The target is a BRCT domain-containing protein from Pseudomonadaceae.

Target sequence: MQPLRFIYQDAKDEVREWVIPRWTENTRYIQGRSEHDSLPRTFRKDRVLEYLEGAEQLLFDLAEPAPEPAPRAQLDSRPQILFTGFKSADRARLESKATEHGFRVMKNPGKSLVVLCIGYNAGPTKVEAARESGAFVVTEEQLDHLLLTGEVQC

Starting nanobody (VHH), numbered sequentially along the chain: QVQLVESGGGLVQPGGSLRLSCAASGSIFGESESGWYRQAPGKQRELVAHITDRGRTKYADSVKGRFTISRDNAKNTVYLQMNSLKPEDTAVYYCNEKRVYGLGGSDLSGIMLDSWGQGTQVTVSS

The two are predicted to dock like this:
């Protein structure tokens, strides 16, 4: 996979060049992490001013406009994540990391749970509930991979 | 775990039809886009058809007019209707879903989950 290089104007009209060595896409977005960033970013294709390198690899070269943000402030669209089976300090650290990546940290599983991250002492009841609702069940190492790439590996 | 399950593959004569189904299990939050890809022996995986959450479609040139992608949001299922099948359509067909979460008021924070099915074989032979 050739790196994707492009000039991007963010929502604050600040213009910057980005180099993304590994990335995924749909019709509206590119997601990846720059070599020097610790966190992945999701870029709107309709805000790319110019592709400098690697754009021949894109499957969806016609950008659809991204939806405008909903005017209702009470809707929380963040993906829900739950941590179970961790010691308190480890759980706090992982929950803070997840919040930084745009997850909504939950205290209990629900039908809208996207990710359950399990530690050494994870209880079978929460794991089964998460699987029944279709959530991804991941270890800490698998969560780190998800945060880097946007892929879930079992 | 959340999985995509393909069905509907099989052996069919040239000129025949098959309908592939891809049932998704998991969260319905976020925006989703779905697609069918195929990989013939010795070839790279290629996009066959793609559909957005608003129903916009894209097809590979080799299948335009013969294949139709559709979705049933109530069943979380995506379909590929394959008509006028040719030996060149012989491949393993993979369902793909790209779902994006967490883009509320921020353009640079969010998670895109890229999910793949295990594949279903389609063989077009007399």
């Amino acid at each position: 996979m050739q790196p994707l290089r492009f000039i991007y104007q963010d929502a604050k009209d600040e213009v910057r060049e980005w180099v993304i060595p590994r990335w995924t896409e749909n019709t509206r977005y590119i997601q990846g992490r720059s070599e020097h960033d610790s966190l992945p970013r999701t870029f709107r294709k309709d805000r790319v001013l110019e592709y400098l390198e690697g754009a021949e690899q894109l499957l969806f070269d016609l950008a659809e406009p991204a939806p405008e943000p909903a005017p209702r402030a009470q809707l929380d669209s963040r993906p829900q994540i739950l941590f179970t089976g961790f010691k308190s300090a480890d759980r706090a650290r992982l929950e803070s990391k997840a919040t930084e990546h745009g997850f909504r940290v939950m205290k209990n599983p629900g039908k809208s749970l996207v990710v359950l991250c399990i530690g050494y002492n994870a209880g079978p009841t929460k794991v089964e509930a998460a699987r029944e609702s279709g959530a991804f069940v991941v270890t800490e190492e698998q969560l780190d991979h998800l945060l880097l790439t946007g892929e879930v590996q079992c | 775990q959340v999985q995509l399950v393909e069905s509907g593959g099989g052996l069919v004569q040239p000129g025949g039809s098959l309908r592939l189904s891809c049932a998704a299990s998991g969260s319905i939050f976020g925006e989703s886009e779905s697609g069918w890809y195929r990989q013939a022996p010795g070839k790279q995986r290629e996009l066959v058809a793609h559909i957005t959450d608003r129903g916009r479609t894209k097809y590979a040139d080799s299948v335009k007019g013969r294949f139709t992608i559709s979705r049933d949001n109530a069943k979380n299922t995506v379909y590929l209707q394959m008509n006028s099948l040719k030996p060149e359509d012989t491949a393993v067909y993979y369902c793909n879903e790209k779902r994006v979460y967490g883009l509320g008021g921020s353009d640079l924070s969010g998670i895109m989950l890229d999910s793949w099915g295990q594949g279903t074989q389609v063989t077009v032979s007399s």

All structures and binding effects described here are computed predictions, not experimental measurements.

## Design 1: E31L

The E31L variant shows poorer predicted binding than the starting nanobody, which is the first baseline. In CDR1, binder E31 forms a salt bridge with target R28, hydrogen-bonds to target Y29 and rests against target P67. Leucine can supply neither polar interaction, which may be why the variant cannot be placed reliably on the target. The edit is dropped.

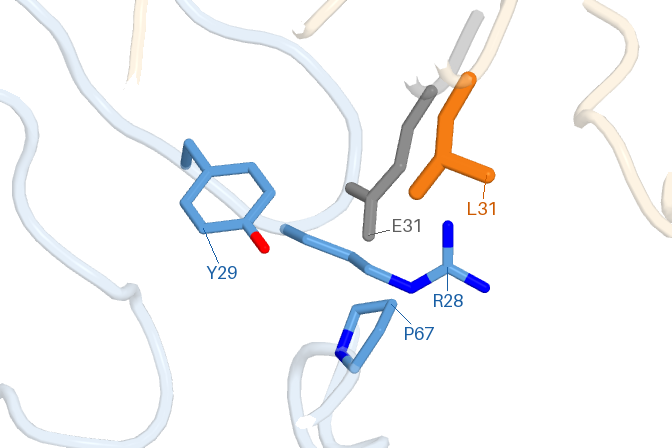
E31L beside target R28, Y29 and P67, with the old side chain in gray, the new one in orange and target residues in blue. Here and below, any dashes link polar atoms that lie close in one sampled model; a bond that most other predictions lack is treated as absent in the text.

## Design 2: K98N, L108R, M112L

The CDR3 edits K98N, L108R and M112L are together predicted to be detrimental. Binder K98 and M112 both lie against target E25 and N26, and M112 also reaches target T24, Y29 and Q31. Binder L108 only grazes the target strand at R41 to F43. With no dependable structure for the variant, the loss cannot be assigned to any one edit. The baseline stays.

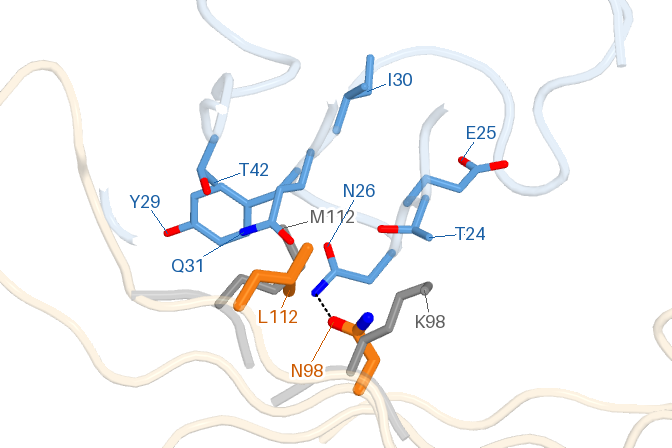
M112L and K98N near target T24, E25, N26, Y29 and Q31.

## Design 3: G26Q, E33N, R54G

Under G26Q, E33N and R54G, predicted affinity moves sharply downward, and no clear binding mode emerges. Binder G26 hardly meets the target, and binder R54 sits near the like charge of target R28. Binder E33 seems to have the most to lose, since it contacts target N26 and hydrogen-bonds to the side chain and backbone of target T27, but this design does not isolate it. None of the edits is kept.

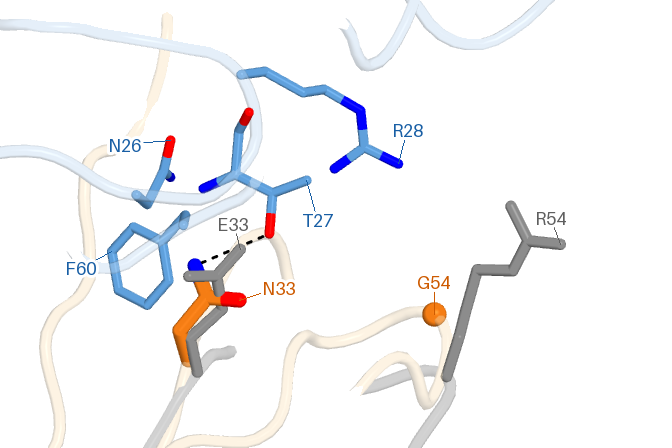
E33N and R54G with target N26, T27, R28 and F60.

## Design 4: K98Q, L103G, D114T

For K98Q, L103G and D114T, the direction of predicted binding is steeply upward. Binder Q98 keeps the contact with target N26 and adds a hydrogen bond to the backbone of target E25. Binder T114 gives up the aspartate's hydrogen bond to target T24, but it removes a negative charge beside target E151 and pairs its backbone with target V152 as well as G150.

L103G sacrifices packing against target Y29 and T42, while the backbone of neighboring binder G104 gains hydrogen bonds to target Y29 and R44. Binder R99 also gains one to the backbone of target G134. Less repulsion and a more flexible CDR3 are plausible reasons for the gain, though the edits share the credit. This design becomes the baseline.

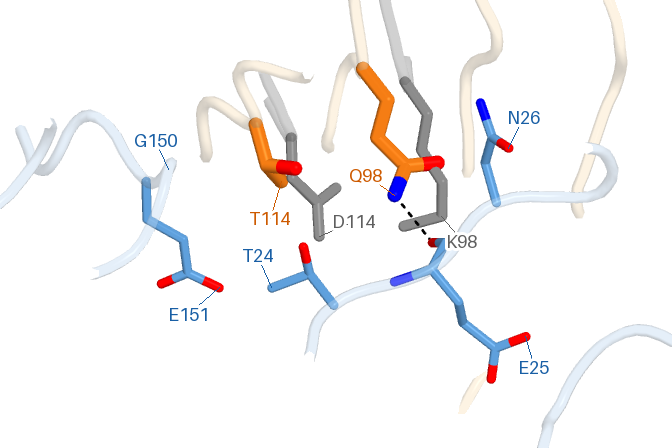
D114T and K98Q with target T24, E25, N26, G150 and E151.

## Design 5: Y101Q

Calculations indicate that Y101Q strongly disfavors complex formation. The ring of binder Y101, in CDR3, lies against target P79 and V114, whereas glutamine retains only V114. The backbone hydrogen bonds of binder G104 disappear too, as does the contact of binder D107 with target A11. The ring probably both covers a nonpolar patch and steadies the loop, and Y101 stays.

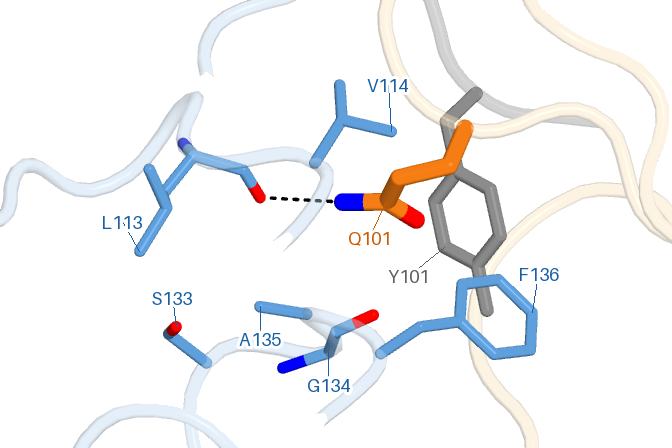
Y101Q near target V114, G134 and F136, with the old binder laid onto the new pose.

## Design 6: D107A

The D107A variant shows weaker binding in the model. Binder D107, in CDR3, forms a salt bridge with target R47 and hydrogen-bonds to target Y8 and the backbone of target A11. Alanine makes no lasting contact, and binder G104 loses its hydrogen bonds while binder L108 leaves target R41. The carboxylate's interactions appear to outweigh its closeness to the negative target D10. The edit is dropped.

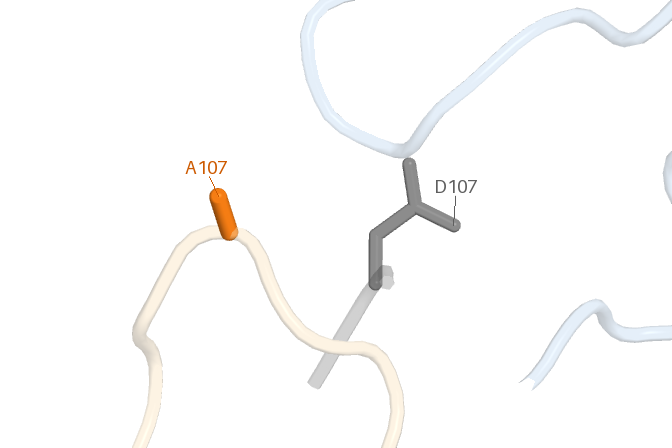
D107A with the old binder laid onto the new pose and no target residue close enough to be drawn.

## Design 7: G102Y, M112I, L113Y

The computed verdict on G102Y, M112I and L113Y is strongly detrimental. In the baseline, binder G102 skims target S77, binder M112 fits against target T24 to N26 and Q31, and binder L113 meets the hydrophobic target F136 and L146. Bulky rings or isoleucine's branch near the backbone could disturb this part of CDR3, but there is no trustworthy structure to check this against. The baseline is unchanged.

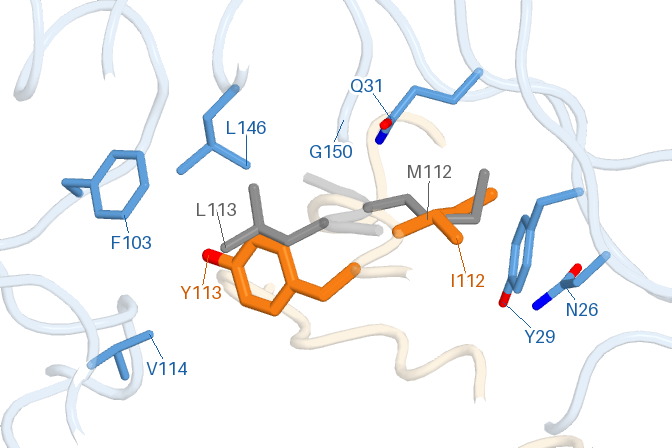
M112I and L113Y among target N26, Y29, Q31, F103 and L146.

## Design 8: R54Y, L108G, M112L

With R54Y, L108G and M112L, expected affinity moves upward. In CDR2, binder R54 only brushes target R28, whereas Y54 lies against target R28, A66 and P67 and hydrogen-bonds to target T27. A neutral ring plausibly suits this spot better than another positive charge. Nearby, binder R56 gains hydrogen bonds to the backbone of target E64 and P65.

Binder L112 holds target E25, N26 and Q31, losing target T24 but adding a backbone hydrogen bond to Q31. L108G gives up packing against target Y8, W18, R41 and F43. Elsewhere, binder W116 pairs its backbone with target V152, while binder E31 loses some packing and binder R99 its bond to target G134. Y54 has the most obvious new contacts, but its effect is not isolated. All three edits enter the baseline.

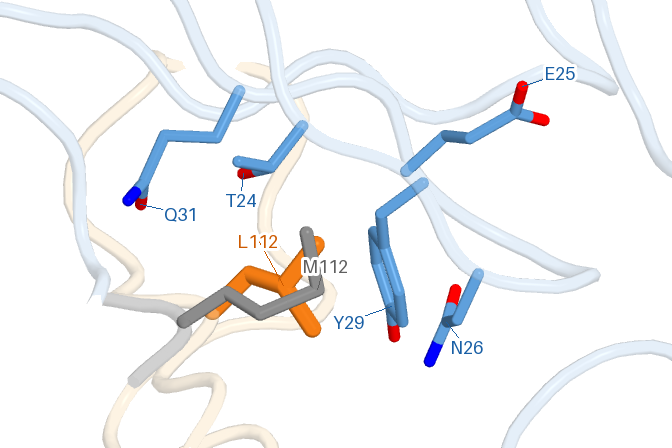
M112L with target T24, E25, N26, Y29 and Q31.

## Design 9: G105R

For G105R, the direction of modelled binding is upward. Binder G105, in CDR3, makes only glancing contact with target R44, and the arginine finds no consistent partner. The contacts therefore do not explain the improvement. R105 is carried forward in the new baseline.

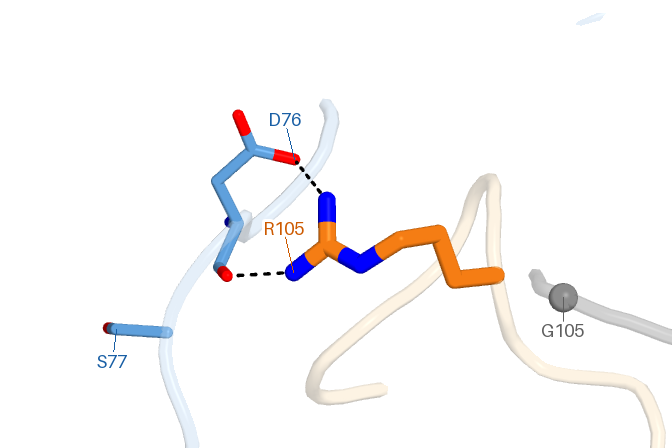
G105R near target D76 and S77.

## Design 10: R99L

Calculations indicate that R99L weighs heavily against complex formation. Neither side chain at this CDR3 position holds a steady contact with the target, yet binder D107 loses its baseline salt bridge to target R41. An indirect effect on loop shape is possible, though local contacts do not account for so large a loss. R99 stays.

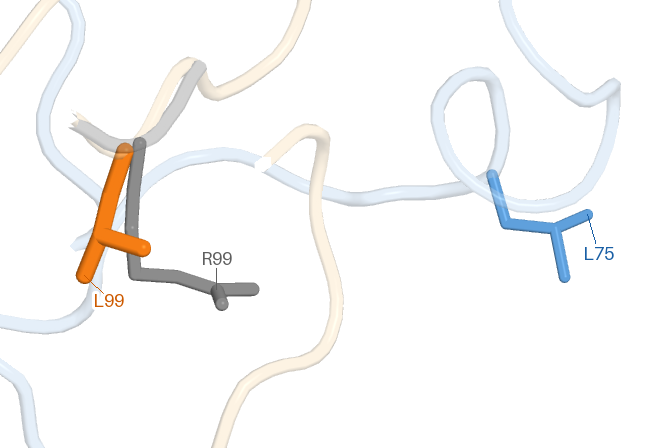
R99L near target L75.

## Design 11: D107H

The D107H variant shows much poorer predicted binding. In this baseline, binder D107 forms salt bridges with target R41 and R47 and hydrogen-bonds to target Y8. Histidine only skims the site, and a new contact between binder L113 and target F136 does not compensate. Together with D107A, this suggests that the arginine-lined site favors a negative charge. The edit is dropped.

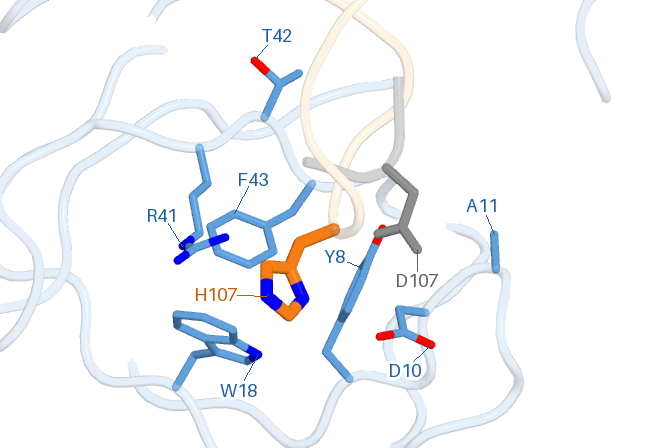
D107H among target Y8, D10, A11, W18, R41 and T42.

## Design 12: G30K, E33L, Y54W

The combination of G30K, E33L and Y54W is computed to be highly detrimental, and its placement on the target is uncertain. Binder G30 has no stable contact to lose. E33L removes the carboxylate that hydrogen-bonds to target T27, and Y54W replaces another partner of T27 with a larger ring lacking the hydroxyl. Disruption around that threonine is a reasonable guess, though the edits cannot be separated. The baseline stays.

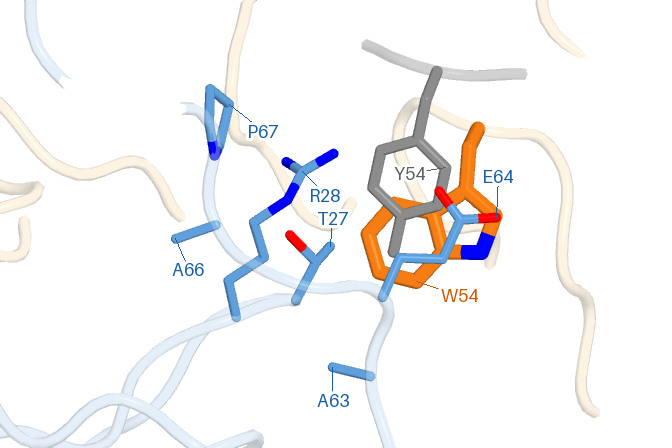
Y54W with target T27, R28, E64, A66 and P67.

## Design 13: L112T

Under L112T, predicted affinity falls steeply, and no reliable complex is found. Threonine is shorter and more polar than leucine and branches next to the backbone, so it probably cannot fill the space against target E25, N26 and Q31. That reading fits the acceptance of methionine and leucine here, as well as the loss in the design containing the similarly branched isoleucine. Binder L112 is retained.

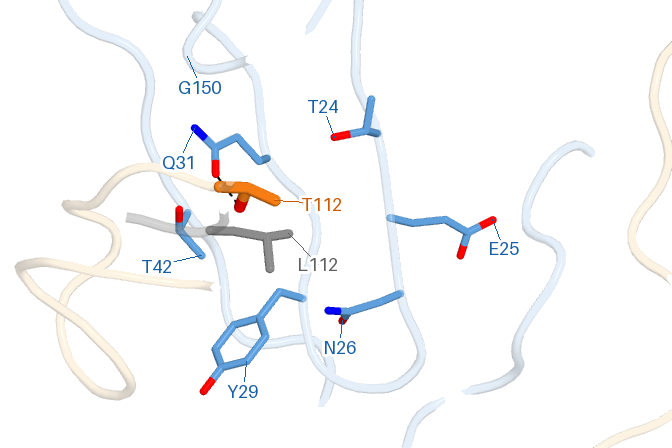
L112T with target T24, E25, N26, Y29 and Q31.

## Design 14: I111H

For I111H, computed binding points sharply downward. Binder I111, in CDR3, nestles against target P79, G102 and F103. Histidine keeps those contacts and adds hydrogen bonds to the backbone of target H101 and G102. However, binder K58 loses its packing against target F60, and binder D107 its salt bridge to target R41. Fitting the polar ring may shift the binder at a cost that the new bonds do not repay. I111 stays.

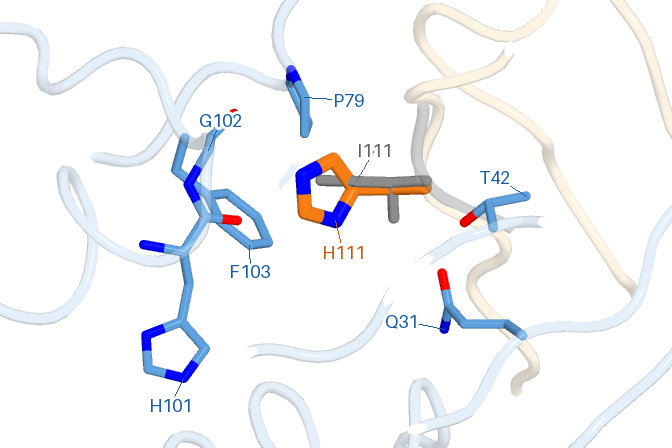
I111H with target P79, H101, G102 and F103.

## Design 15: G103V, I111N, S115Y

Calculations indicate that G103V, I111N and S115Y together greatly disfavor the complex. Binder V103, like the glycine, has no persistent contact, and binder Y115 adds target V152 to an existing contact with target F136. Binder N111 loses the isoleucine's snug packing. CDR2 also loosens, losing the salt bridge from binder D53 to target R28 among other contacts. Polarity at position 111 is a likely contributor given I111H, though it is not isolated here. None of the edits is kept.

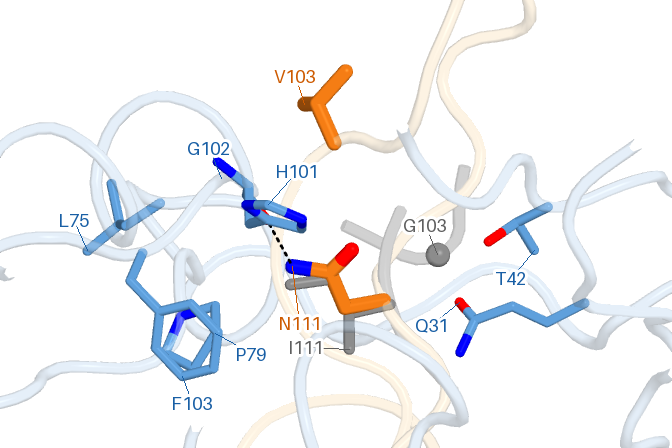
I111N and G103V near target Q31, T42, P79, G102 and F103.

## Design 16: E33N

The E33N variant shows far weaker predicted binding and has no well-defined position on the target. Asparagine can form hydrogen bonds, but it is shorter than glutamate and uncharged, so it may fail to engage the side chain and backbone of target T27. This edit alone is enough for a large loss, consistent with the earlier designs that alter binder E33. The glutamate stays.

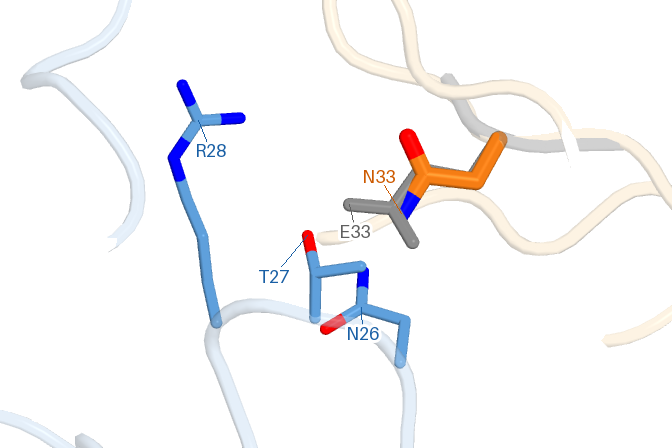
E33N beside target N26, T27 and R28, with the variant laid onto the earlier design's pose.

## The resulting nanobody

The best design overall is design 9, which carries R54Y, K98Q, L103G, G105R, L108G, M112L and D114T. It is predicted to bind far better than the starting nanobody, and its interface is modelled with confidence.

Final sequence: QVQLVESGGGLVQPGGSLRLSCAASGSIFGESESGWYRQAPGKQRELVAHITDYGRTKYADSVKGRFTISRDNAKNTVYLQMNSLKPEDTAVYYCNEQRVYGGGRSDGSGILLTSWGQGTQVTVSS

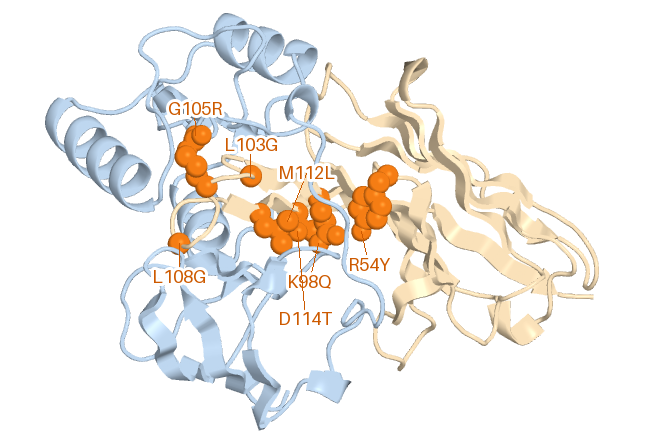
The whole final complex, with the target in pale blue, the binder in pale orange and the side chains that differ from the start as orange spheres.

## What this target wants from a binder

The predictions favor a close fit around target E25 to Q31. Binder E31 and D53 supply negative charge for target R28, binder E33 hydrogen-bonds to target T27, and leucine or methionine at binder position 112 packs alongside. Binder Y54 and Q98 also suit this region, although each arrives with other edits.

Elsewhere in CDR3, the models favor an aromatic Y101 and an aliphatic I111 around target P79, and an acidic D107 facing target R41 and R47. The best design also has a neutral T114 near target E151, glycines at 103 and 108, and L113 against target L146, while its L47, H50 and K58 meet target F60. None of these is tested alone. Arginine is preferred at binder positions 99 and 105 for reasons the contacts do not reveal.

The predictions argue against removing the acids at binder positions 31, 33 and 107, losing the ring at 101, or placing a polar residue at 111 or a beta-branched one at 112. Extra hydrogen bonds at one position are not expected to be enough when established contacts elsewhere give way.